Side-chain substitutions in a nanobody directed at a putative HAD hydrolase

The site on this putative HAD-superfamily hydrolase from Umboniibacter posed a problem of mixed chemistry. Its helices and loops presented acidic, basic and aromatic side chains, so a binder had to cover nonpolar surface without stranding charged groups away from water. All complexes were predicted, and effects on binding were inferred from their computed interfaces rather than measured.

Target sequence: MNSIKLVAFDLDDTLWDGAAVLAHAETKTFEWMQTHHPDVASCWSIESLKSLRKSMISPQLDYALQLTESRQRSFASAAAQVGYNQGDATDFAAMAIEVFLQARSEVELFSGVEELLNDLSTSFTLASISNGNCRVHTTPIGKYFDLSVSAEEIGAAKPDSGMLSHCQQSLNLSPSECILVGDSDFYDGQAARAAGWHFIHYDVNGLPLERTINNLAQLPEAIGTFCHSDETR

Starting nanobody: QVQLQESGGGLVQAGGSLRLSCVASGRIPTTISYVWFRQAPGKERKFVAAIGEAMILSAESVKGRFTISRDNAKNTVHLQMNSLKPEDTAVYYCHSESTAEYHKYWGKGTQVTVSS

This is the structural model for those sequences.
């Protein structure tokens, strides 16, 4: 009854370096602009586009719920400011956001991640639960997740528990059967506590918190402690 | 990168108050959340309070006594600690995260000691 059935994963900074893939996506998108829209690229830089996007973030909505939309709007605004009419600016933004999202999903997995997920998938249902906008199905590990949810899709971002509750309800599980693995005690840990899930903190470089591992290879053993505790106590 | 500097710790009698501050400097992310943790001697770090763009969270043990706030113009977060108890004695650490830019940083901590 208290056995673990679901192991859900945060993505950025848990399975790959989030800052690196974001920088990669920004670079690839700007290179695309230089090639296909040099009139836009000559008036902007990666840094000035970041500033433009910041100005277009709605204060009424959690940032994680407007990642894609705010970036697409910033691309449309950037094109409009260099003289594109509304139709051309909209078309430019639609293409630029696709370039960005494709590159944003070109992740470099941490060592051993694919092997770990393959092994865990033989014993557990796996899910991904992310505040980010990675297209999980296009990554080498998308095939291991029975369910992948994002904050933008659900309309709720960690530390809110809405994505966790969605996964739990979709799979007809109790909270005590679910683990979230993530790198952030604030975002992942609080979401798990609010949902009544178990939480395993992964942090290679941080100070240890309760139930922290610093190597993903430790994960099968860490998961096992919940099963043994329930059976013997 | 981002550097976090805590201040405002010290020695106080039970029932007293302290105000902790944490100033962030360097390349500040577009969006940033701040978290206070504390670590009592020989214990693991524990969550105290957090403030994001739209939400505030507090541990049950400090609700009603501790208030977190932020001044975005100065990149500063504060923890107002009232009705202090000896069990609040700990090193208090400022932590920052960004959901969009994947930065995580820790301050060096500030000691709070509450005498009975």
């Amino acid at each position: 009854m208290n056995s673990i059935k679901l192991v859900a994963f945060d993505l950025d900074d848990t399975l790959w370096d989030g800052a690196a893939v974001l920088a990669h996506a920004e670079t690839k998108t700007f290179e695309w602009m230089q090639t296909h829209h040099p009139d836009v690229a000559s008036c902007w830089s990666i840094e000035s586009l970041k500033s433009l996007r910041k100005s277009m973030i709605s204060p009424q909505l959690d940032y994680a719920l407007q990642l894609t939309e705010s970036r697409q709007r910033s691309f449309a605004s950037a094109a409009a400011q260099v003289g594109y009419n509304q139709g051309d600016a909209t078309d430019f933004a639609a293409m630029a956001i696709e370039v960005f999202l494709q590159a944003r999903s070109e992740v470099e997995l941490f060592s051993g991640v694919e092997e770990l997920l393959n092994d865990l998938s033989t014993s557990f249902t796996l899910a991904s639960i992310s505040n980010g906008n990675c297209r999980v199905h296009t990554t080498p590990i998308g095939k291991y997740f029975d369910l992948s949810v994002s904050a933008e899709e659900i309309g709720a971002a960690k530390p809110d528990s809405g994505m966790l509750s969605h996964c739990q309800q979709s799979l007809n599980l109790s909270p005590s059967e679910c683990i979230l693995v993530g790198d952030s005690d604030f975002y992942d840990g609080q979401a798990a506590r609010a949902a009544g899930w178990h939480f395993i903190h992964y942090d290679v470089n941080g100070l240890p918190l309760e139930r922290t591992i610093n190597n993903l290879a430790q994960l099968p053993e860490a998961i096992g402690t919940f099963c043994h505790s329930d059976e013997t106590r | 990168q981002v550097q976090l500097q805590e201040s405002g710790g010290g020695l106080v009698q039970a029932g007293g108050s302290l105000r902790l501050s944490c100033v962030a400097s360097g390349r500040i992310p577009t969006t940033i959340s701040y978290v206070w943790f504390r670590q009592a001697p020989g214990k693991e770090r524990k969550f105290v309070a957090a403030i994001g763009e739209a939400m505030i969270l507090s541990a049950e043990s400090v609700k009603g006594r501790f208030t977190i706030s932020r001044d975005n113009a100065k990149n500063t977060v504060h923890l107002q600690m009232n009705s202090l108890k000896p069990e609040d004695t700990a090193v208090y650490y400022c932590h920052s995260e960004s959901t969009a830019e994947y930065h995580k940083y820790w301050g060096k901590g500030t000691q709070v000691t509450v005498s009975s």

Residues were numbered sequentially along each chain, without an antibody numbering scheme. Each design was made from the best one so far, the incumbent, and compared with it.

The first design changed glycine 52 to glutamate in CDR2 and was predicted to bind more favorably than the starting nanobody. The glycine had made no lasting contact, whereas glutamate reached far enough to hydrogen-bond with target Tyr187. Pairing a carboxylate with the phenolic hydroxyl probably accounted for the gain, and Glu52 was carried forward.

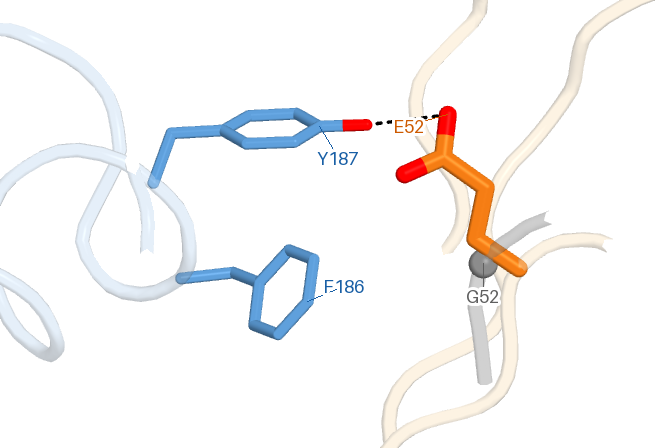
Glycine 52 to glutamate near target Phe186 and Tyr187, with the old residue gray, the new one orange and target residues blue. Only one of the repeated predictions is pictured each time, with dashes for its possible hydrogen bonds; the description keeps to bonds found in a majority of the models.

With isoleucine 56 to threonine in CDR2 and tyrosine 102 to arginine in CDR3, the nanobody became a far weaker predicted binder and could not be placed reliably. Ile56 had no persistent partner, but Tyr102 had hydrogen-bonded to target Asp12 and Arg104 while lying against Asp13, Gly18, Ala19 and Leu22. A flexible cation may have suited this partly nonpolar pocket poorly, although the substitutions were not separated. Both were discarded.

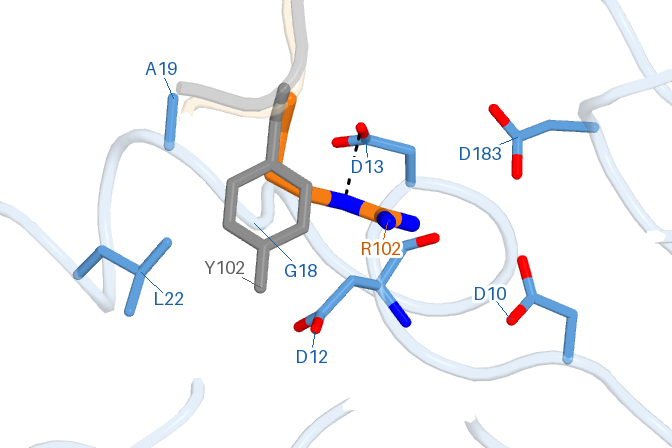
Tyrosine 102 to arginine, with target Asp12, Gly18, Ala19 and Leu22.

Changing alanine 100 to aspartate in CDR3 was expected to leave affinity about the same. Both side chains rested against target Tyr63, and the new carboxylate found no charged partner. Salt bridges appeared elsewhere, from binder Lys46 to target Glu210 and binder Glu101 to target Lys54, but brought no net benefit, and the incumbent stood.

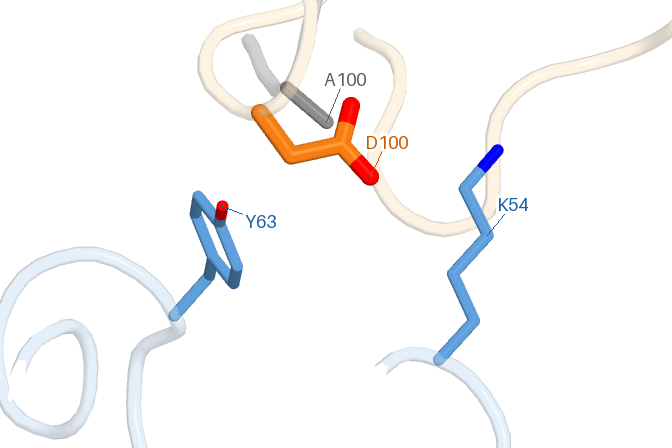
Alanine 100 to aspartate, with target Lys54 and Tyr63.

With valine 35 to tyrosine in CDR1, the nanobody was predicted to bind far less avidly. Valine had sat against target Phe186, whereas the variant yielded no dependable binding geometry. A bulky, rigid ring probably could not fit the space beside that phenylalanine, so Val35 stayed.

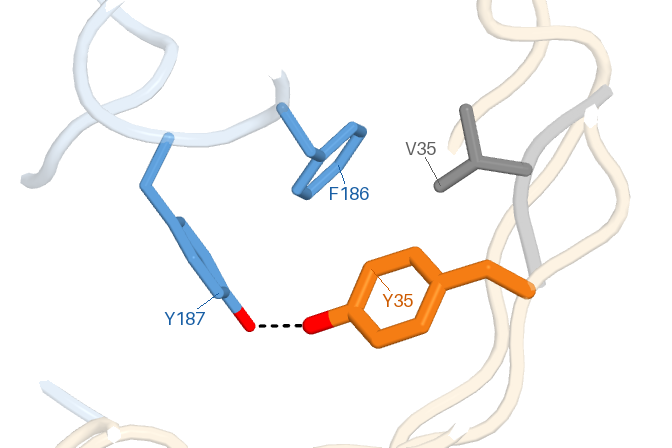
Valine 35 to tyrosine, with target Phe186 and Tyr187.

Substituting leucine 57 to tyrosine in CDR2 improved modelled binding and gave a new incumbent. Both residues touched target Pro159 and Phe186, but an aromatic face may have covered those rings better. Binder Glu52 also settled against target Tyr187, albeit near the like-charged Asp62, while binder Phe47 lost contact with target Gln190.

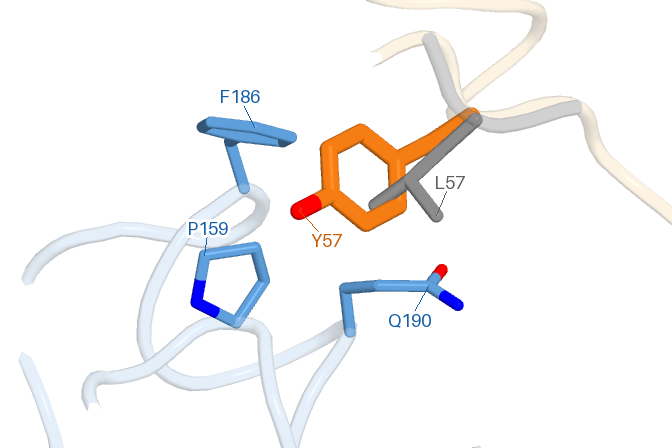
Leucine 57 to tyrosine, with target Pro159, Phe186 and Gln190.

After glutamate 53 to glycine in CDR2 and tyrosine 102 to leucine, predicted affinity was far lower. Position 53 had no stable contact in either form. Leucine still touched target Asp12, Gly18 and Leu22, but gave up Ala19 and the hydrogen bonds to Asp12 and Arg104. Hydrophobic bulk alone thus seemed a poor replacement for the phenol, though an effect of the glycine could not be excluded. The pair was rejected.

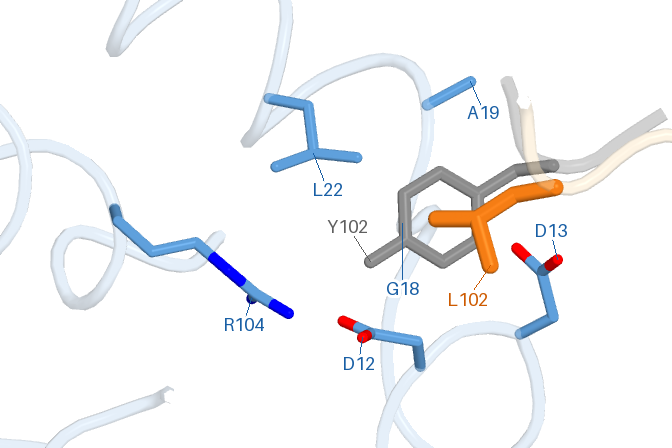
Tyrosine 102 to leucine, with target Asp12, Leu22 and Arg104.

The next design combined threonine 30 to aspartate in CDR1, glutamate 53 to glycine, and the CDR3 substitutions serine 98 to aspartate and threonine 99 to phenylalanine. It was computed to bind more favorably and became the incumbent. Asp30 kept the threonine's contact with target Lys54, and Asp98 formed a salt bridge to that lysine where serine had been unengaged. Position 99 exchanged target Tyr187 for Ala64 and Asn131, while Gly53 stayed clear of the target.

The nanobody also shifted, bringing framework Phe37, Glu44 and the Phe47 backbone to target Phe186, Arg211 and Asp185, respectively, while binder Thr31 left target Tyr63 and binder Glu97 lost its hydrogen bond to target Ser184. No single substitution could be credited, but the presence of Gly53 here pointed to Leu102 as the likelier cause of the preceding loss.

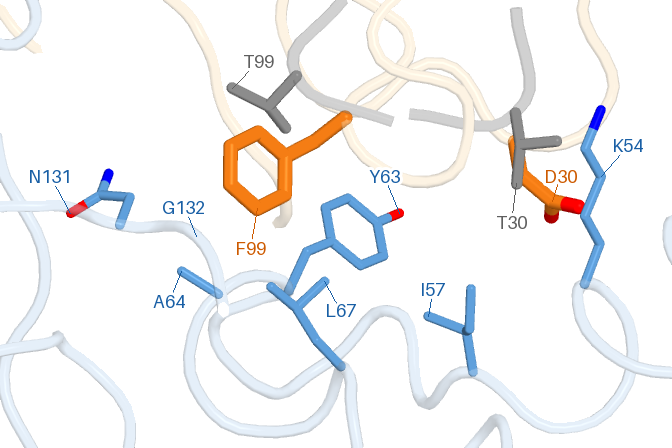
Threonine 99 to phenylalanine and threonine 30 to aspartate, with target Lys54, Ala64 and Asn131.

Once serine 33 to alanine in CDR1, glutamate 52 to threonine, tyrosine 57 to leucine and alanine 100 to serine were introduced, the modelled complex weakened. Positions 33 and 52 both lost hydrogen bonds to target Tyr187 and lay against Phe186 instead. Leu57 retained the tyrosine's partners, and Ser100 met target Tyr63 where alanine had only grazed the surface. The nanobody moved and shed its recently gained framework contacts. The loss was consistent with the earlier benefits of Glu52 and Tyr57, and the incumbent was retained.

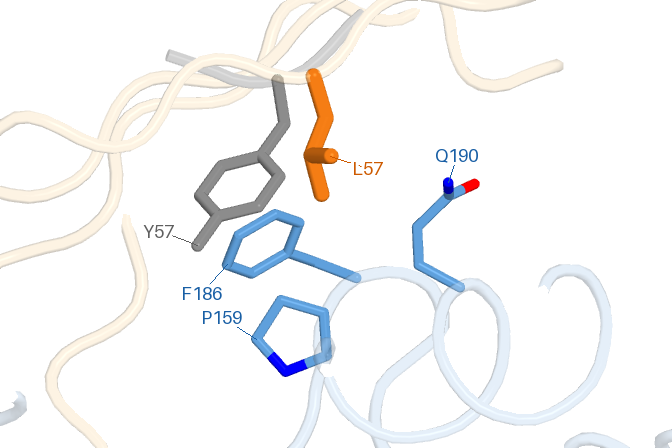
Tyrosine 57 to leucine, with target Pro159, Phe186 and Gln190.

Changing glutamate 101 to glutamine in CDR3 was expected to lower affinity. Glutamate had formed a salt bridge with target Lys54, whereas the neutral amide only brushed Ala19, Leu22 and Lys50. The binder shifted, losing contacts that included its Ser33 hydrogen bond to target Tyr187. Removing the charge without supplying another firm contact probably explained the result, and Glu101 was kept.

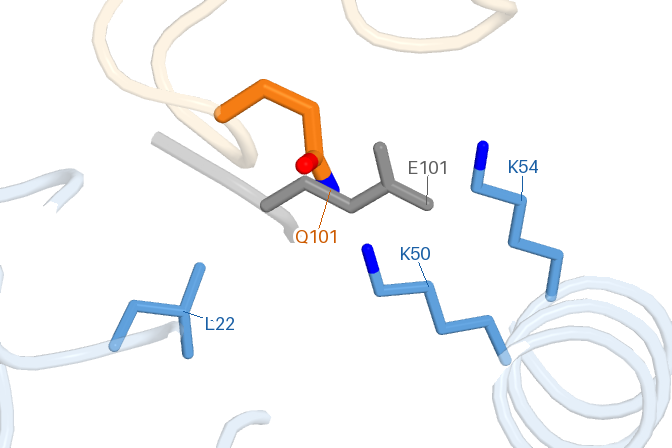
Glutamate 101 to glutamine, with target Leu22, Lys50 and Lys54.

With proline 29 to glutamine in CDR1, the nanobody was predicted to bind much as before. Proline had no sustained contact and glutamine only skimmed target Lys54, as would be expected at the rim of an interface. The substitution was not adopted.

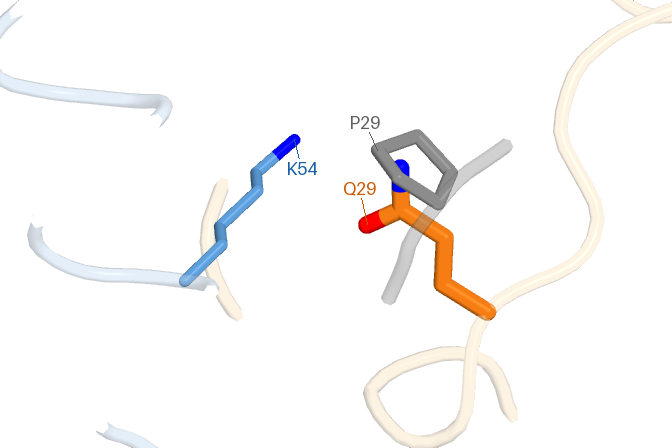
Proline 29 to glutamine, with target Lys54.

Introducing threonine 31 to tryptophan in CDR1, valine 35 to methionine, glycine 53 to isoleucine and alanine 100 to aspartate had no net effect on computed binding. Trp31 covered target Lys54, Ile57 and Tyr63, which the threonine had not engaged. Flexible Met35 kept target Phe186 and added Tyr187, and Ile53 grazed target Pro59. Asp100 formed a salt bridge with target Arg53 and a hydrogen bond with Tyr63. These gains may have been offset, as binder Ser33 lost target Tyr187 and binder Phe99 left target Ala64 and Asn131. The incumbent stood.

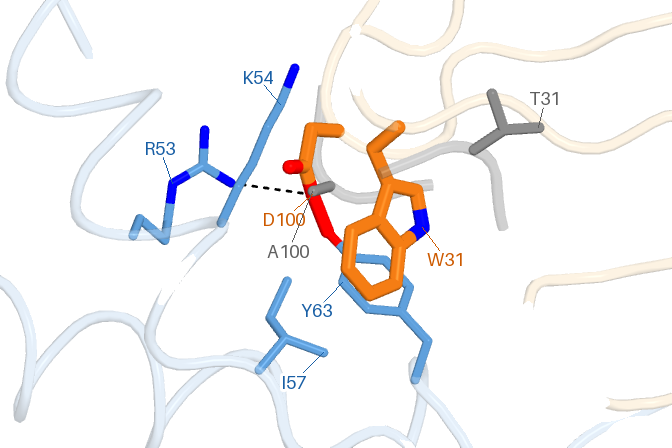
Alanine 100 to aspartate and threonine 31 to tryptophan, with target Arg53, Lys54, Ile57 and Tyr63.

After aspartate 30 to glutamate, alanine 50 to tyrosine in CDR2, glutamate 101 to glutamine and tyrosine 102 to lysine, predicted affinity was far lower, and no trustworthy complex emerged. Binder Asp30 and Glu101 had engaged target Lys54, Ala50 had touched target Phe186, and Tyr102 had filled the pocket by target Asp12. Crowding at Phe186, removal of the phenol and the already unfavorable Gln101 could each have contributed. All were discarded.

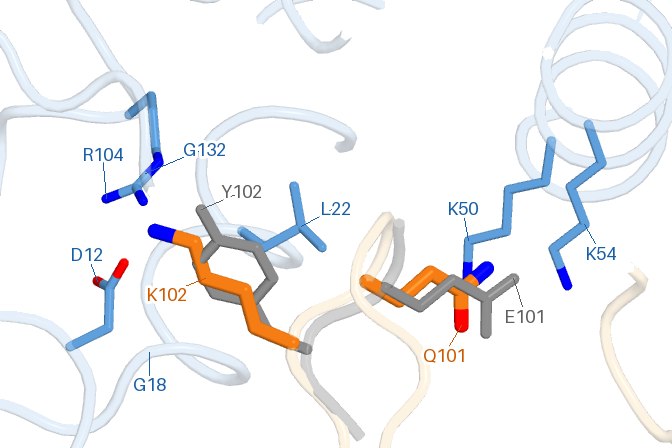
Tyrosine 102 to lysine and glutamate 101 to glutamine, laid onto the incumbent's pose, with target Asp12, Lys50, Lys54 and Arg104.

The design carrying isoleucine 32 to asparagine in CDR1 and alanine 100 to aspartate was predicted to bind more favorably than the incumbent, and both substitutions were carried forward. Asn32 gave up the isoleucine's contact with target Tyr63, which binder Thr31 and Glu52 now touched. Asp100 formed a salt bridge with target Arg53, and binder Ala54 gained a backbone-to-backbone hydrogen bond with target Pro59. Binder Ser33 and Phe99 lost the same contacts as in the Trp31 design. Since Asp100 had brought no net gain in earlier settings, the benefit may have depended on rearrangement around Asn32, which was never tested alone.

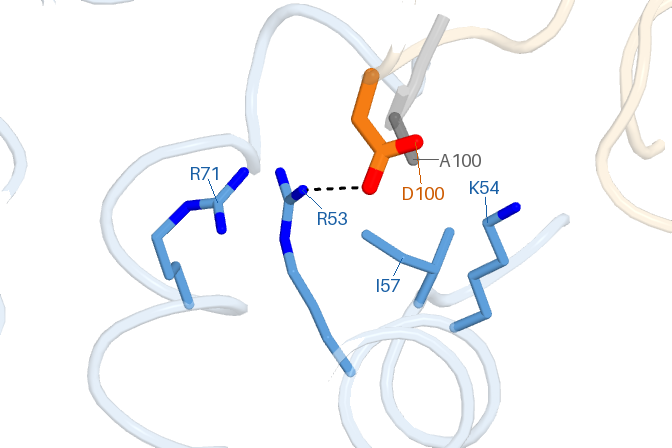
Alanine 100 to aspartate, with target Arg53, Lys54 and Arg71.

Once glutamate 101 to tryptophan was introduced, the nanobody was neither a tighter nor a weaker predicted binder. Glutamate had bridged to target Lys50 and Lys54 while lying near the like-charged Glu26. Tryptophan instead lay against target Leu67, Asn131 and Gly132, and binder Tyr102 lost its hold on target Asp12. Unlike glutamine, the indole apparently supplied enough new contact to offset the losses. Glu101 was retained.

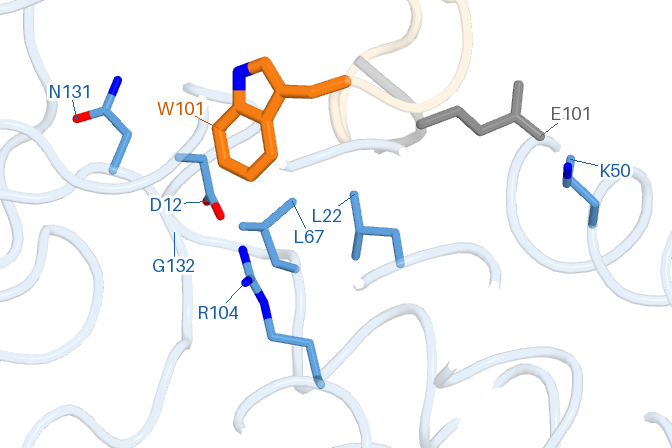
Glutamate 101 to tryptophan, with target Lys50, Leu67, Asn131 and Gly132.

The best design therefore carried Asp30, Asn32, Glu52, Gly53, Tyr57, Asp98, Phe99 and Asp100. Its interface was modelled with confidence, and it was predicted to bind far better than the starting nanobody.

Final nanobody: QVQLQESGGGLVQAGGSLRLSCVASGRIPDTNSYVWFRQAPGKERKFVAAIEGAMIYSAESVKGRFTISRDNAKNTVHLQMNSLKPEDTAVYYCHSEDFDEYHKYWGKGTQVTVSS

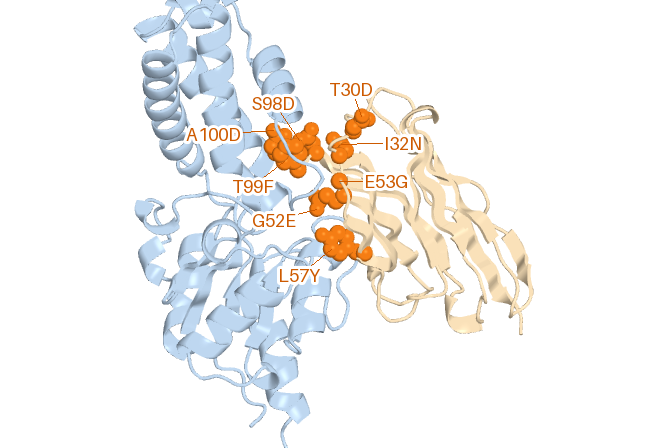
The final complex, with the target pale blue, the binder pale orange and side chains that differ from the start as orange spheres.

Overall, the predictions favored a hydrogen-bonding glutamate at binder position 52 for target Tyr187 and tyrosine at 57 over target Pro159 and Phe186. Compact residues at 35 and 50, with framework Phe37 and Phe47, completed the cover of Phe186. Binder Phe99 finally lay against target Ile57, Tyr63 and Leu67, and binder Lys104 paired with target Asp13 and Asp183. Acidic residues at 98, 100 and 101 complemented target Lys50, Arg53 and Lys54, although tryptophan served about as well at 101. The predictions also favored keeping Tyr102, since every design replacing it fared far worse, albeit always alongside other substitutions. They argued against tyrosine at 35, glutamine at 101, and assuming that added contacts alone would strengthen binding.